Client: I have a 90-residue minibinder against a putative zinc ribbon domain-containing protein from the Patescibacteria group. How does it sit on its target?

Starting design: PSEREIRRERRRARLVARRIVEKIRDKGDFDMALFLFLHYIALLAEDADSDDAALKFSELVEKHRGDWEKLEEELENYMFEVWLKAALAQ

Target: MEEKPRCQSCGMPLGIGFYGTDADGRASEEYCKLCFENGRFREPNLTLEEMIGRSIANMVDDLYMRQEEAEHLATTVIPKLKRWVGTPQIK

Here is the predicted structure of the unmutated complex.
Amino acid sequence: MEEKPRCQSCGMPLGIGFYGTDADGRASEEYCKLCFENGRFREPNLTLEEMIGRSIANMVDDLYMRQEEAEHLATTVIPKLKRWVGTPQIK
Amino acid sequence: PSEREIRRERRRARLVARRIVEKIRDKGDFDMALFLFLHYIALLAEDADSDDAALKFSELVEKHRGDWEKLEEELENYMFEVWLKAALAQ
Repeated sequence: MEEKPRCQSCGMPLGIGFYGTDADGRASEEYCKLCFENGRFREPNLTLEEMIGRSIANMVDDLYMRQEEAEHLATTVIPKLKRWVGTPQIK
Repeated sequence: PSEREIRRERRRARLVARRIVEKIRDKGDFDMALFLFLHYIALLAEDADSDDAALKFSELVEKHRGDWEKLEEELENYMFEVWLKAALAQ
């Protein structure tokens, strides 16, 4: 009961006012509103590498995190999220 | 926590609060501002309640509508206090 859900696309904490929406209009249990609306990813063609890069930039530029710390966190967390896990690497 | 750590974290909270307010003031993007706020709170305190944080954010934004300087100050104070509580619990 005490574990906080995180968006399974971008890794951010989910909370009141920040959930995305499923196709039936109900709040998504897995994705935030910046990533997911009407049962679809807003950016369905976004790659894992692009999501990681964007997350690093946000943490460094807007949250004043050290580059190395942001890189470690994003590369450790994001590949394990439901959206990205099980997607084969394609050359 | 040391006095140097306290000053550093207060300054960081001020800078982050400014970024958050900029998203609302400059772009009208409440969703991105809330995103940054929740992310920062989670980084400061792993077990923080995201629902409580989101409600607090909405409260502060409504309380200080149009007074961007006051909103920045209140966000800085709240985020710093979250860090301080977490640091003292160590």

Consultant: All structures and outcomes here are computed predictions, with no binding measured. I label target residues as such; all others are the binder's.

Helix 1 lies along target Asp62, Leu63 and Tyr64, offering Leu15, Val16 and the positively charged Arg12, Arg19 and Lys23. Helix 2 covers a largely hydrophobic surface that includes target Met12, Phe18, Leu34 and Leu63. Helix 3 meets a target loop at Ile16. This design is the current lead until something beats it.

Client: The first round pairs Leu15→Met with Ser50→Tyr. Leu15 rests against target Tyr64, while Ser50 grazes target Pro13, Leu14 and Gly15. Would this be a step backward?

Consultant: No, the prediction is more like standing still, so neither is kept. Met15 preserves the contact with target Tyr64, and Tyr50 lies against target Lys4 and Pro13. Losses elsewhere may offset that gain: Arg19's hydrogen bond to target Asp61 and Leu36's contact with target Leu63.

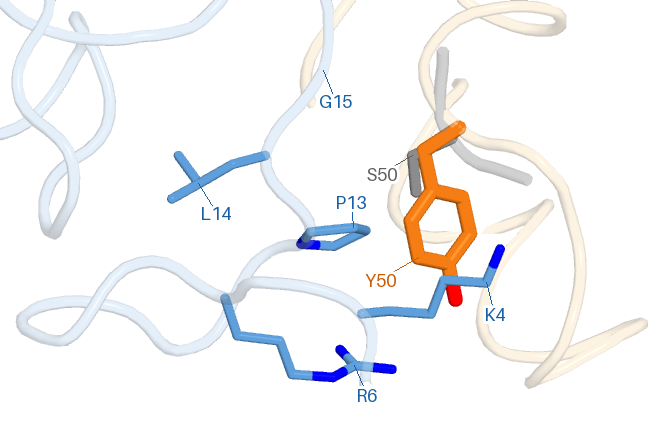
Ser50→Tyr near target Lys4 and Pro13, with the old side chain gray, the new one orange and target residues blue. Throughout, dashed lines are the polar contacts of just the one model drawn; the text goes by what most predictions agree on, which may be fewer bonds.

Client: Categorise Arg19→Tyr with Leu38→Pro. Arg19 forms a salt bridge with target Asp62 and hydrogen bonds to target Tyr64 and the backbone of target Asp61. Leu38 leans on target Phe18.

Consultant: Predicted to be strongly affinity-reducing, so both are dropped. No reliable bound arrangement emerges to inspect. Proline probably disrupts helix 2, and tyrosine cannot replace arginine's charge, but their effects cannot be separated.

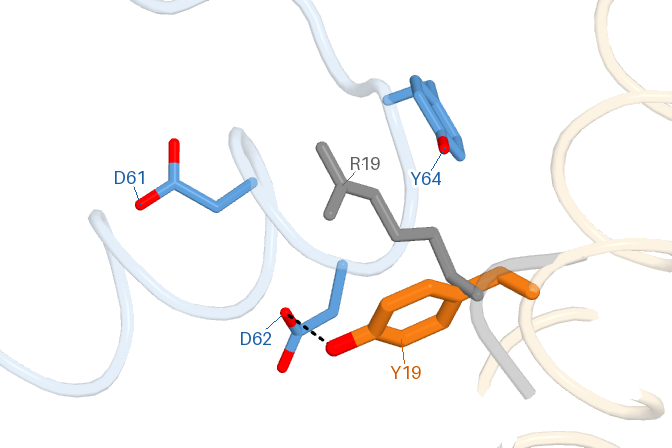
Arg19→Tyr with target Asp61, Asp62 and Tyr64.

Client: I'm thinking about Leu43→Phe, where the leucine on helix 2 touches target Met65. Worth it?

Consultant: Probably not; binding is predicted to fall, so leucine stays. Phe43 still meets target Met65, but Leu36 loses target Leu63. The larger ring may nudge the helix out of its close fit.

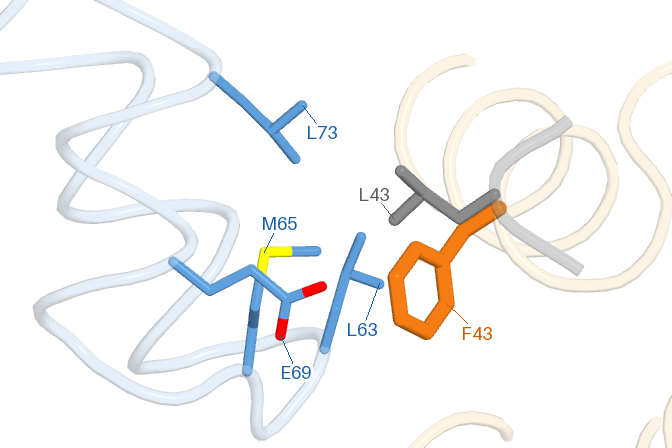
Leu43→Phe with target Leu63, Met65 and Leu73.

Client: Can Arg19→Phe alone out-bind the current lead? It replaces the arginine that bonds to target Asp61, Asp62 and Tyr64.

Consultant: No, it is predicted to fall short, and arginine stays. Phe19 touches target Asp62 but makes none of those polar bonds. Arg12's hydrogen bond and Lys23's salt bridge to the target also disappear. This acidic patch seems to need a charged hydrogen-bond donor at position 19.

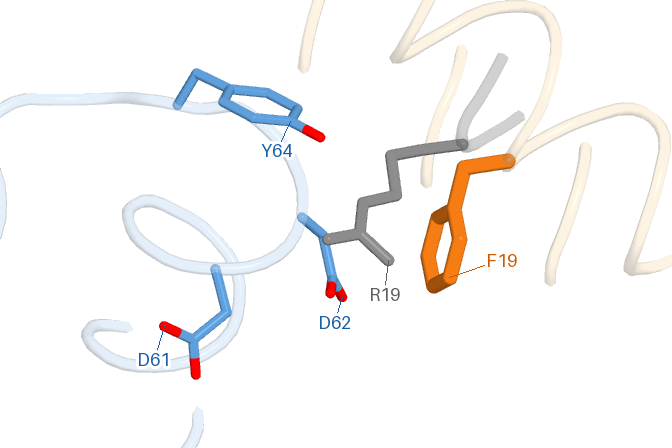
Arg19→Phe beside target Asp61, Asp62 and Tyr64.

Client: On helix 3, Ala54 brushes target Ile16 and Leu55 sits against it. Would Ala54→Ser with Leu55→Asp set us back?

Consultant: No, predicted binding holds level, and the lead is unchanged. Ser54 hydrogen-bonds to the backbone of target Ile16, while Asp55 hardly reaches that residue. The new bond may compensate for the lost hydrophobic contact.

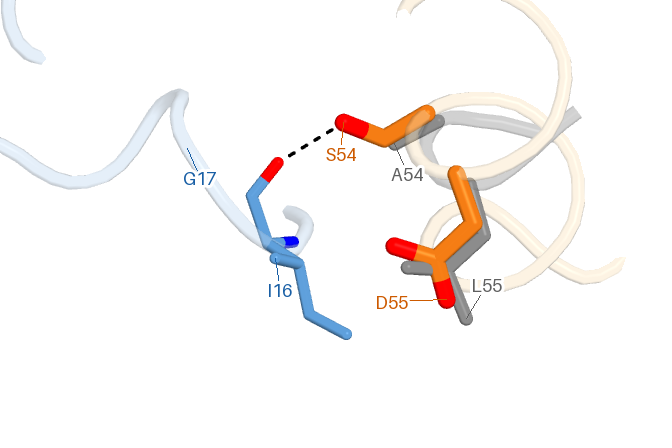
Ala54→Ser and Leu55→Asp with target Ile16 and Gly17.

Client: How would you categorise Arg12→Leu with Tyr40→Leu? Arg12 hydrogen-bonds to the backbone of target Leu63 and lies along target Tyr64. Tyr40 contacts target Leu63.

Consultant: Affinity-neutral in the prediction, so neither carries forward. Leu12 keeps target Tyr64 without the hydrogen bond, Leu40 only skims target Leu63, and Arg19 loses its bond to target Asp61. Those two backbone bonds look dispensable here.

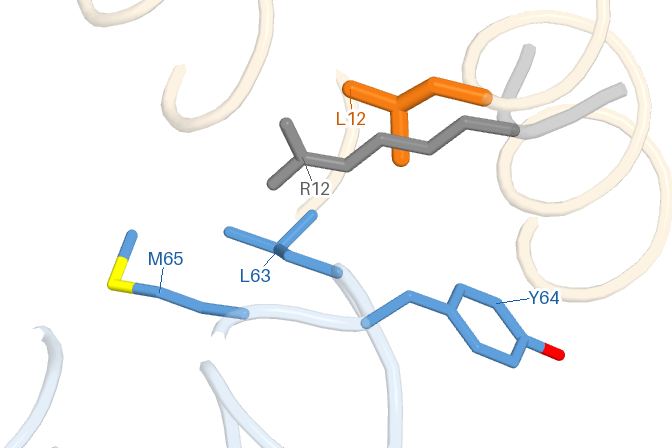
Arg12→Leu with target Leu63, Tyr64 and Met65.

Client: Is Asp49→Ala with Ser50→Thr worthwhile? Asp49, in a loop, forms a salt bridge with target Lys4, and Ser50 grazes target residues Pro13 to Gly15.

Consultant: Not for binding; no change is expected, and the lead stands. Ala49 gives up the salt bridge, and both new residues make only glancing contacts. A charge pair at the rim often adds little, perhaps because water competes for both partners.

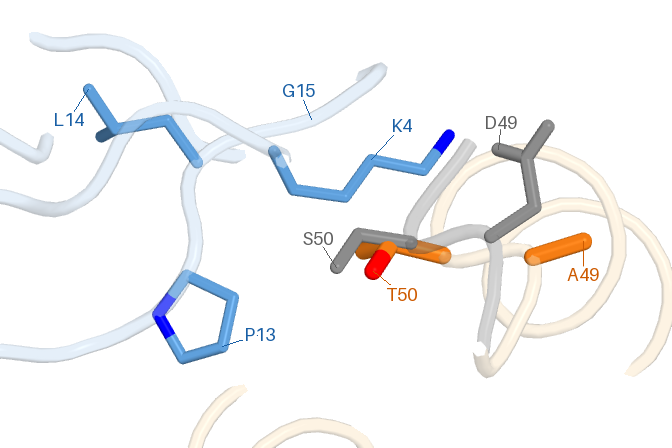
Asp49→Ala and Ser50→Thr near target Lys4 and Pro13.

Client: Lys23 pairs with the charge of target Asp62, and binder Leu34 touches target Phe18. Can Lys23→Tyr with Leu34→Ile out-bind the current lead?

Consultant: No, it ties in the prediction and is set aside. Tyr23 rests against target Asp62 and hydrogen-bonds to it, while Ile34 keeps target Phe18. Each plausibly does enough of its predecessor's job.

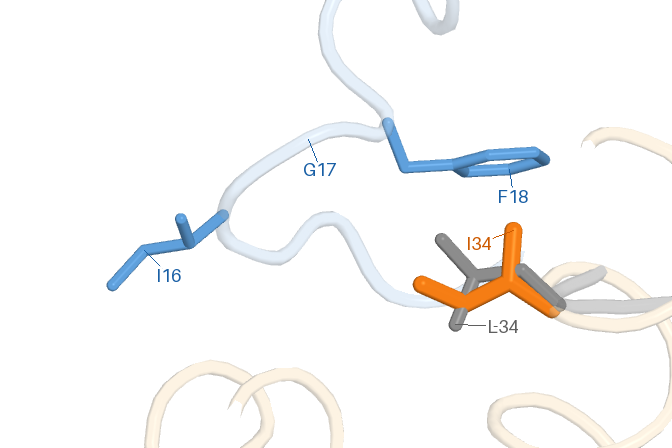
Binder Leu34→Ile with target Ile16, Gly17 and Phe18.

Client: Would Arg12→Gln with Lys23→Glu be a step backward? Arg12 engages target Leu63 and Tyr64, and Lys23 has its salt bridge to target Asp62.

Consultant: Yes, predicted binding worsens, so both are dropped. Gln12 hydrogen-bonds to the backbone of target Leu63 and Tyr64, but Glu23 finds no lasting partner. Arg19 also loses its bond to target Asp61 and its packing against target Tyr64. Repulsion between Glu23 and the acidic patch is a reasonable suspect, though it is not isolated.

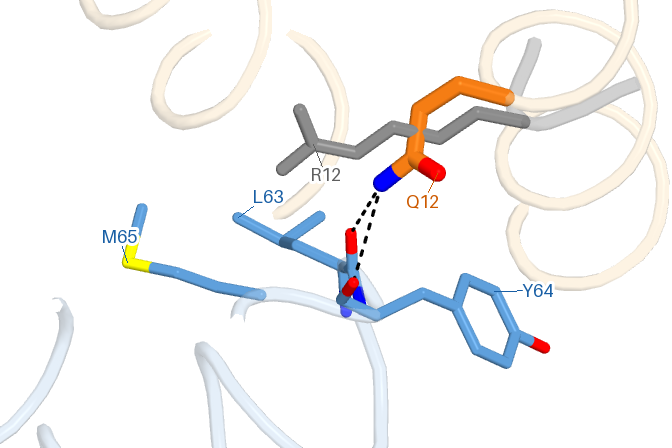
Arg12→Gln beside target Leu63, Tyr64 and Met65.

Client: Categorise Ser58→Phe. That serine on helix 3 has no consistent contact with the target.

Consultant: Affinity-enhancing, by prediction, and this becomes the current lead. Phe58 settles against target Ile16 and Gly17. The ring probably spans a gap that serine cannot, covering a hydrophobic side chain and the backbone that glycine leaves accessible.

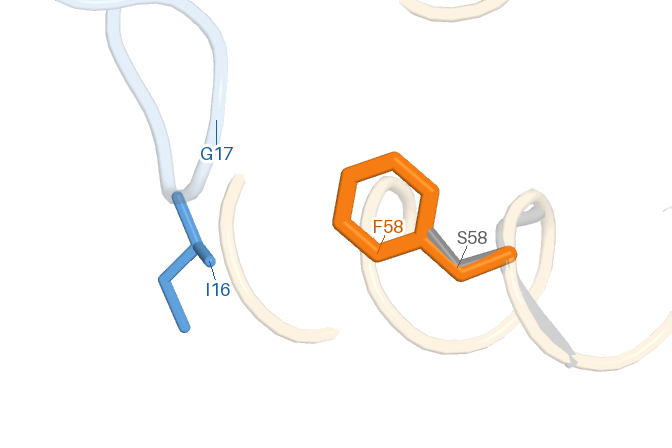
Ser58→Phe with target Ile16 and Gly17.

Client: I'm considering Phe35→Met with Ala42→Ser, both on helix 2. Phe35 sits among target Met12, Phe18 and Leu34, and Ala42 meets target Pro13. Worth it?

Consultant: Probably, yes. A large gain in binding is predicted, and both join Phe58 in the current lead. Met35 touches the same three target residues, while Ser42 only brushes target Arg6 and Pro13, so the contacts alone don't explain the gain. Flexible methionine may fit better than a rigid ring, but the credit belongs to the pair.

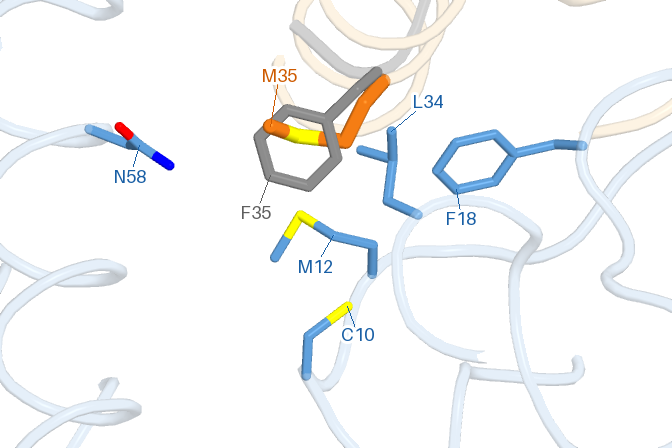
Phe35→Met among target Met12, Phe18 and Leu34.

Client: Can Arg12→Tyr with Leu34→Pro out-bind this lead? Arg12 contacts target Leu63 and Tyr64, and binder Leu34 contacts target Phe18.

Consultant: No, it is predicted to fall far short and is discarded. Both new residues keep those partners, Ser42 gains a hydrogen bond to target Arg6, and Phe58 reaches target Phe18. However, Leu43 loses target Met65, and Ala54 and Phe58 lose target Ile16. Proline lacks the backbone hydrogen-bond donor a helix uses, so a distorted helix 2 could explain such scattered shifts, though Tyr12 may contribute.

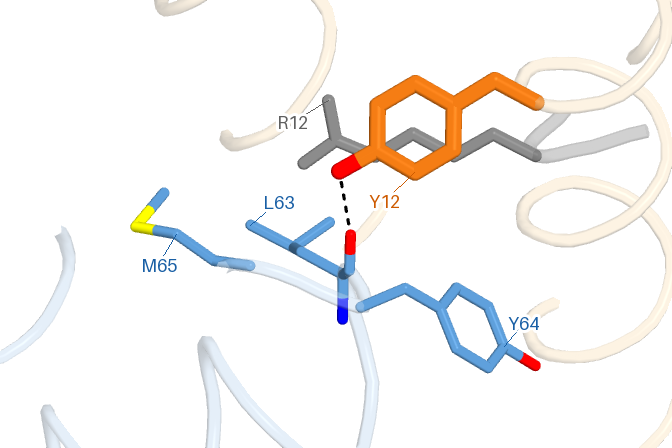
Arg12→Tyr with target Leu63, Tyr64 and Met65.

Client: Asp31 lies against target Lys33 and Leu34, forming a salt bridge with the lysine, and Leu38 covers target Phe18. Would Asp31→Glu with Leu38→Asp lose ground?

Consultant: Yes, predicted binding worsens sharply, and neither is kept. Glu31 retains only target Lys33, without the salt bridge. Asp38 leaves target Phe18 and scarcely reaches target Met12 and Pro13, while Phe58 loses target Gly17. A new backbone hydrogen bond from Ala48 to target Lys4 does not make up for it. Placing a charge against that hydrophobic surface is a likely cost.

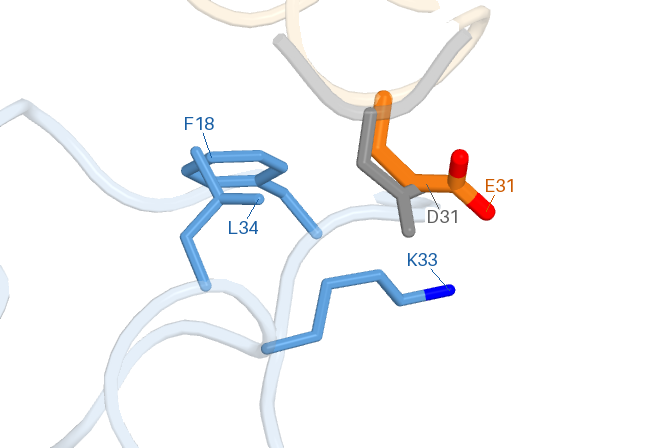
Asp31→Glu with target Phe18, Lys33 and Leu34.

Client: Which category fits His39→Gln with Ala54→Gly? His39 nestles among target Met12, Met59 and Leu63, and Ala54 now rests on target Ile16.

Consultant: Affinity-reducing in the prediction, so the lead stands. Gln39 keeps target Met12 and Leu63 but loses target Met59. Gly54 hardly meets target Ile16, although binder Leu34 picks up target Gly17. Thinner packing at either site could be responsible, and glycine may also loosen helix 3.

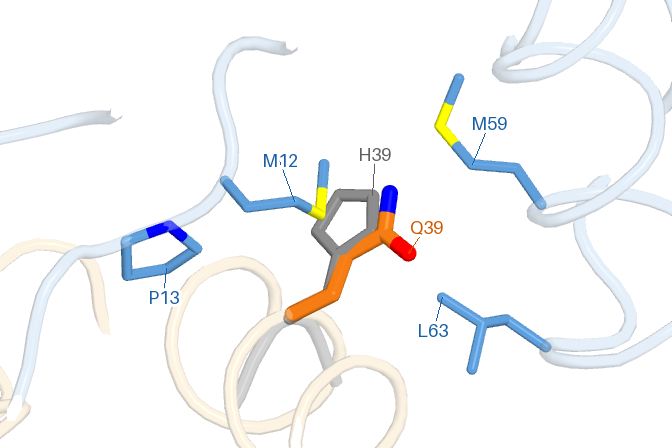
His39→Gln among target Met12, Met59 and Leu63.

Client: Is Glu46→Ala worth making? This loop glutamate only grazes target Lys4.

Consultant: Not for binding; no change is expected, so Glu46 stays. Alanine makes similarly faint contact with target Lys4, suggesting that this side chain contributes little.

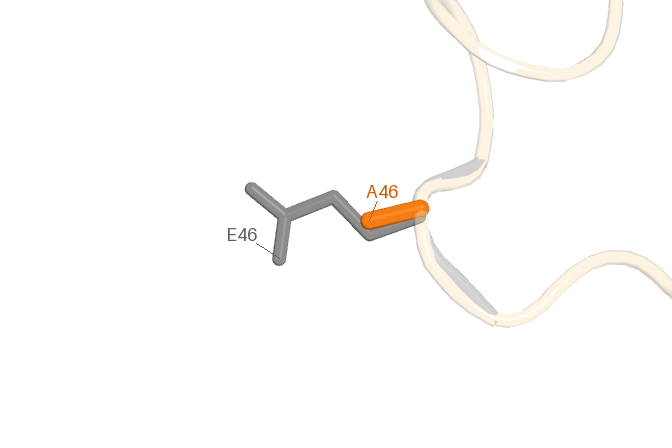
Glu46→Ala, with no target residue near enough to be drawn.

Client: Val16 sits against target Leu63, and Leu36 against target Asp62 and Leu63. Can Val16→Ala with Leu36→Met beat the current lead?

Consultant: No, its predicted binding falls far short, and both are dropped. Ala16 merely skims target Asp62, Leu63 and Tyr64, Met36 keeps only target Asp62, and Lys23 loses its salt bridge. Met32 gains target Leu34 and Ser42 gains target Pro13, but uncovering target Leu63 from two sides probably outweighs that.

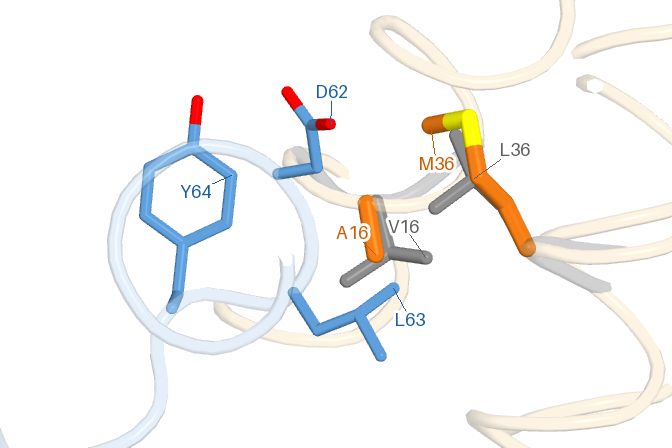
Val16→Ala and Leu36→Met with target Asp62, Leu63 and Tyr64.

Client: Would Asp47→Glu be a step backward? Asp47 is another loop residue in slight contact with target Lys4.

Consultant: No, the prediction has it standing still, and Asp47 remains. Glu47 also just brushes target Lys4, so the extra length appears to buy nothing.

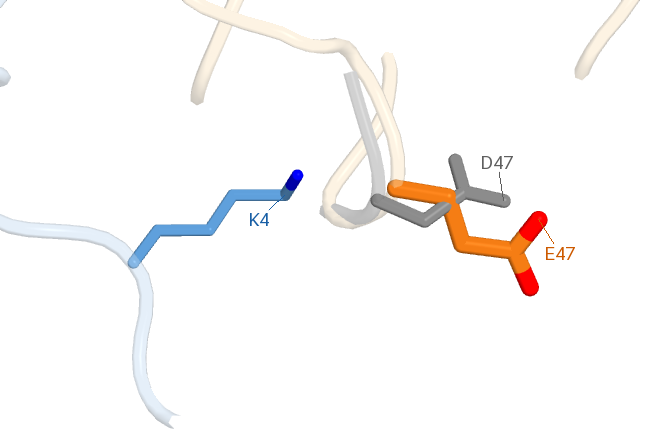
Asp47→Glu near target Lys4.

Client: Categorise Val16→Phe by itself, replacing the valine that meets target Leu63.

Consultant: Predicted to be strongly affinity-reducing, so valine stays. Phe16 touches target Asp62 and Leu63, but Arg12's hydrogen bond and Leu36's contact with target Leu63 vanish, as does Arg19's packing against target Tyr64. The ring probably crowds a site sized for valine and displaces its neighbours.

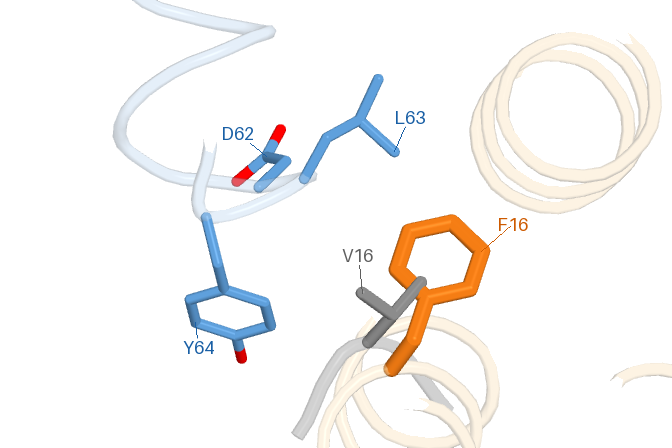
Val16→Phe beside target Asp62, Leu63 and Tyr64.

Client: I'm thinking about Asp31→Ala with Leu55→Tyr. Asp31 touches target Leu34 and forms a salt bridge with target Lys33, while Leu55 meets target Ile16. Worth it?

Consultant: Not for binding; no change is expected, and the lead holds. Ala31 touches both target residues without the salt bridge, and Tyr55 keeps target Ile16. That bridge looks optional, which points toward Leu38→Asp as the main cost in the round with Asp31→Glu.

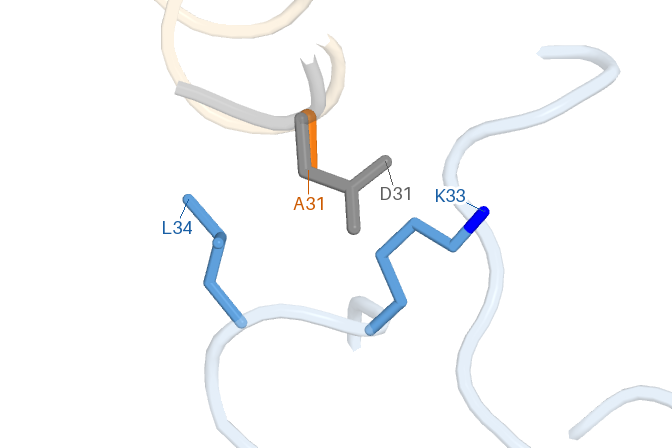
Asp31→Ala with target Lys33 and Leu34.

Client: Which design comes out best overall?

Consultant: The one carrying Phe35→Met, Ala42→Ser and Ser58→Phe. It is predicted to bind far better than the starting design, and its interface is modelled with confidence.

Final design: PSEREIRRERRRARLVARRIVEKIRDKGDFDMALMLFLHYISLLAEDADSDDAALKFFELVEKHRGDWEKLEEELENYMFEVWLKAALAQ

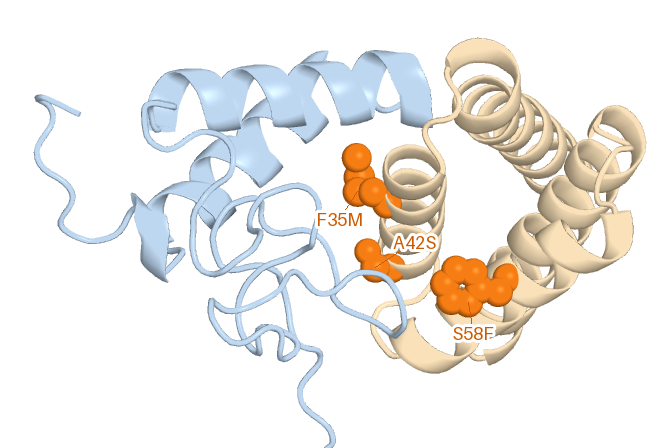
The final complex, with the target pale blue, the binder pale orange and the side chains that differ from the start as orange spheres.

Client: So what does this target want from a binder?

Consultant: The predictions favor closely fitted, mostly hydrophobic side chains at three sites. Val16, Leu36 and His39 surround target Leu63, with Leu43 on nearby target Met65. Binder Leu34, Met35 and Leu38 cover target Phe18, though Met35's benefit is seen only together with Ser42. On helix 3, a large aromatic at position 58 reaches target Ile16 and Gly17, while Asp51, Ala54 and Leu55 also contact that isoleucine.

They also favor arginine at position 19, facing target Asp62, and probably a hydrogen-bond donor at 23. The salt bridges to target Lys4 and Lys33 seem to matter little.

Avoid phenylalanine at 16, 19 or 43, each of which lowers predicted binding on its own. On the less direct evidence of paired mutations, also avoid proline in helix 2, negative charge at 23 or 38, and thinning the packing around target Leu63 and Met59.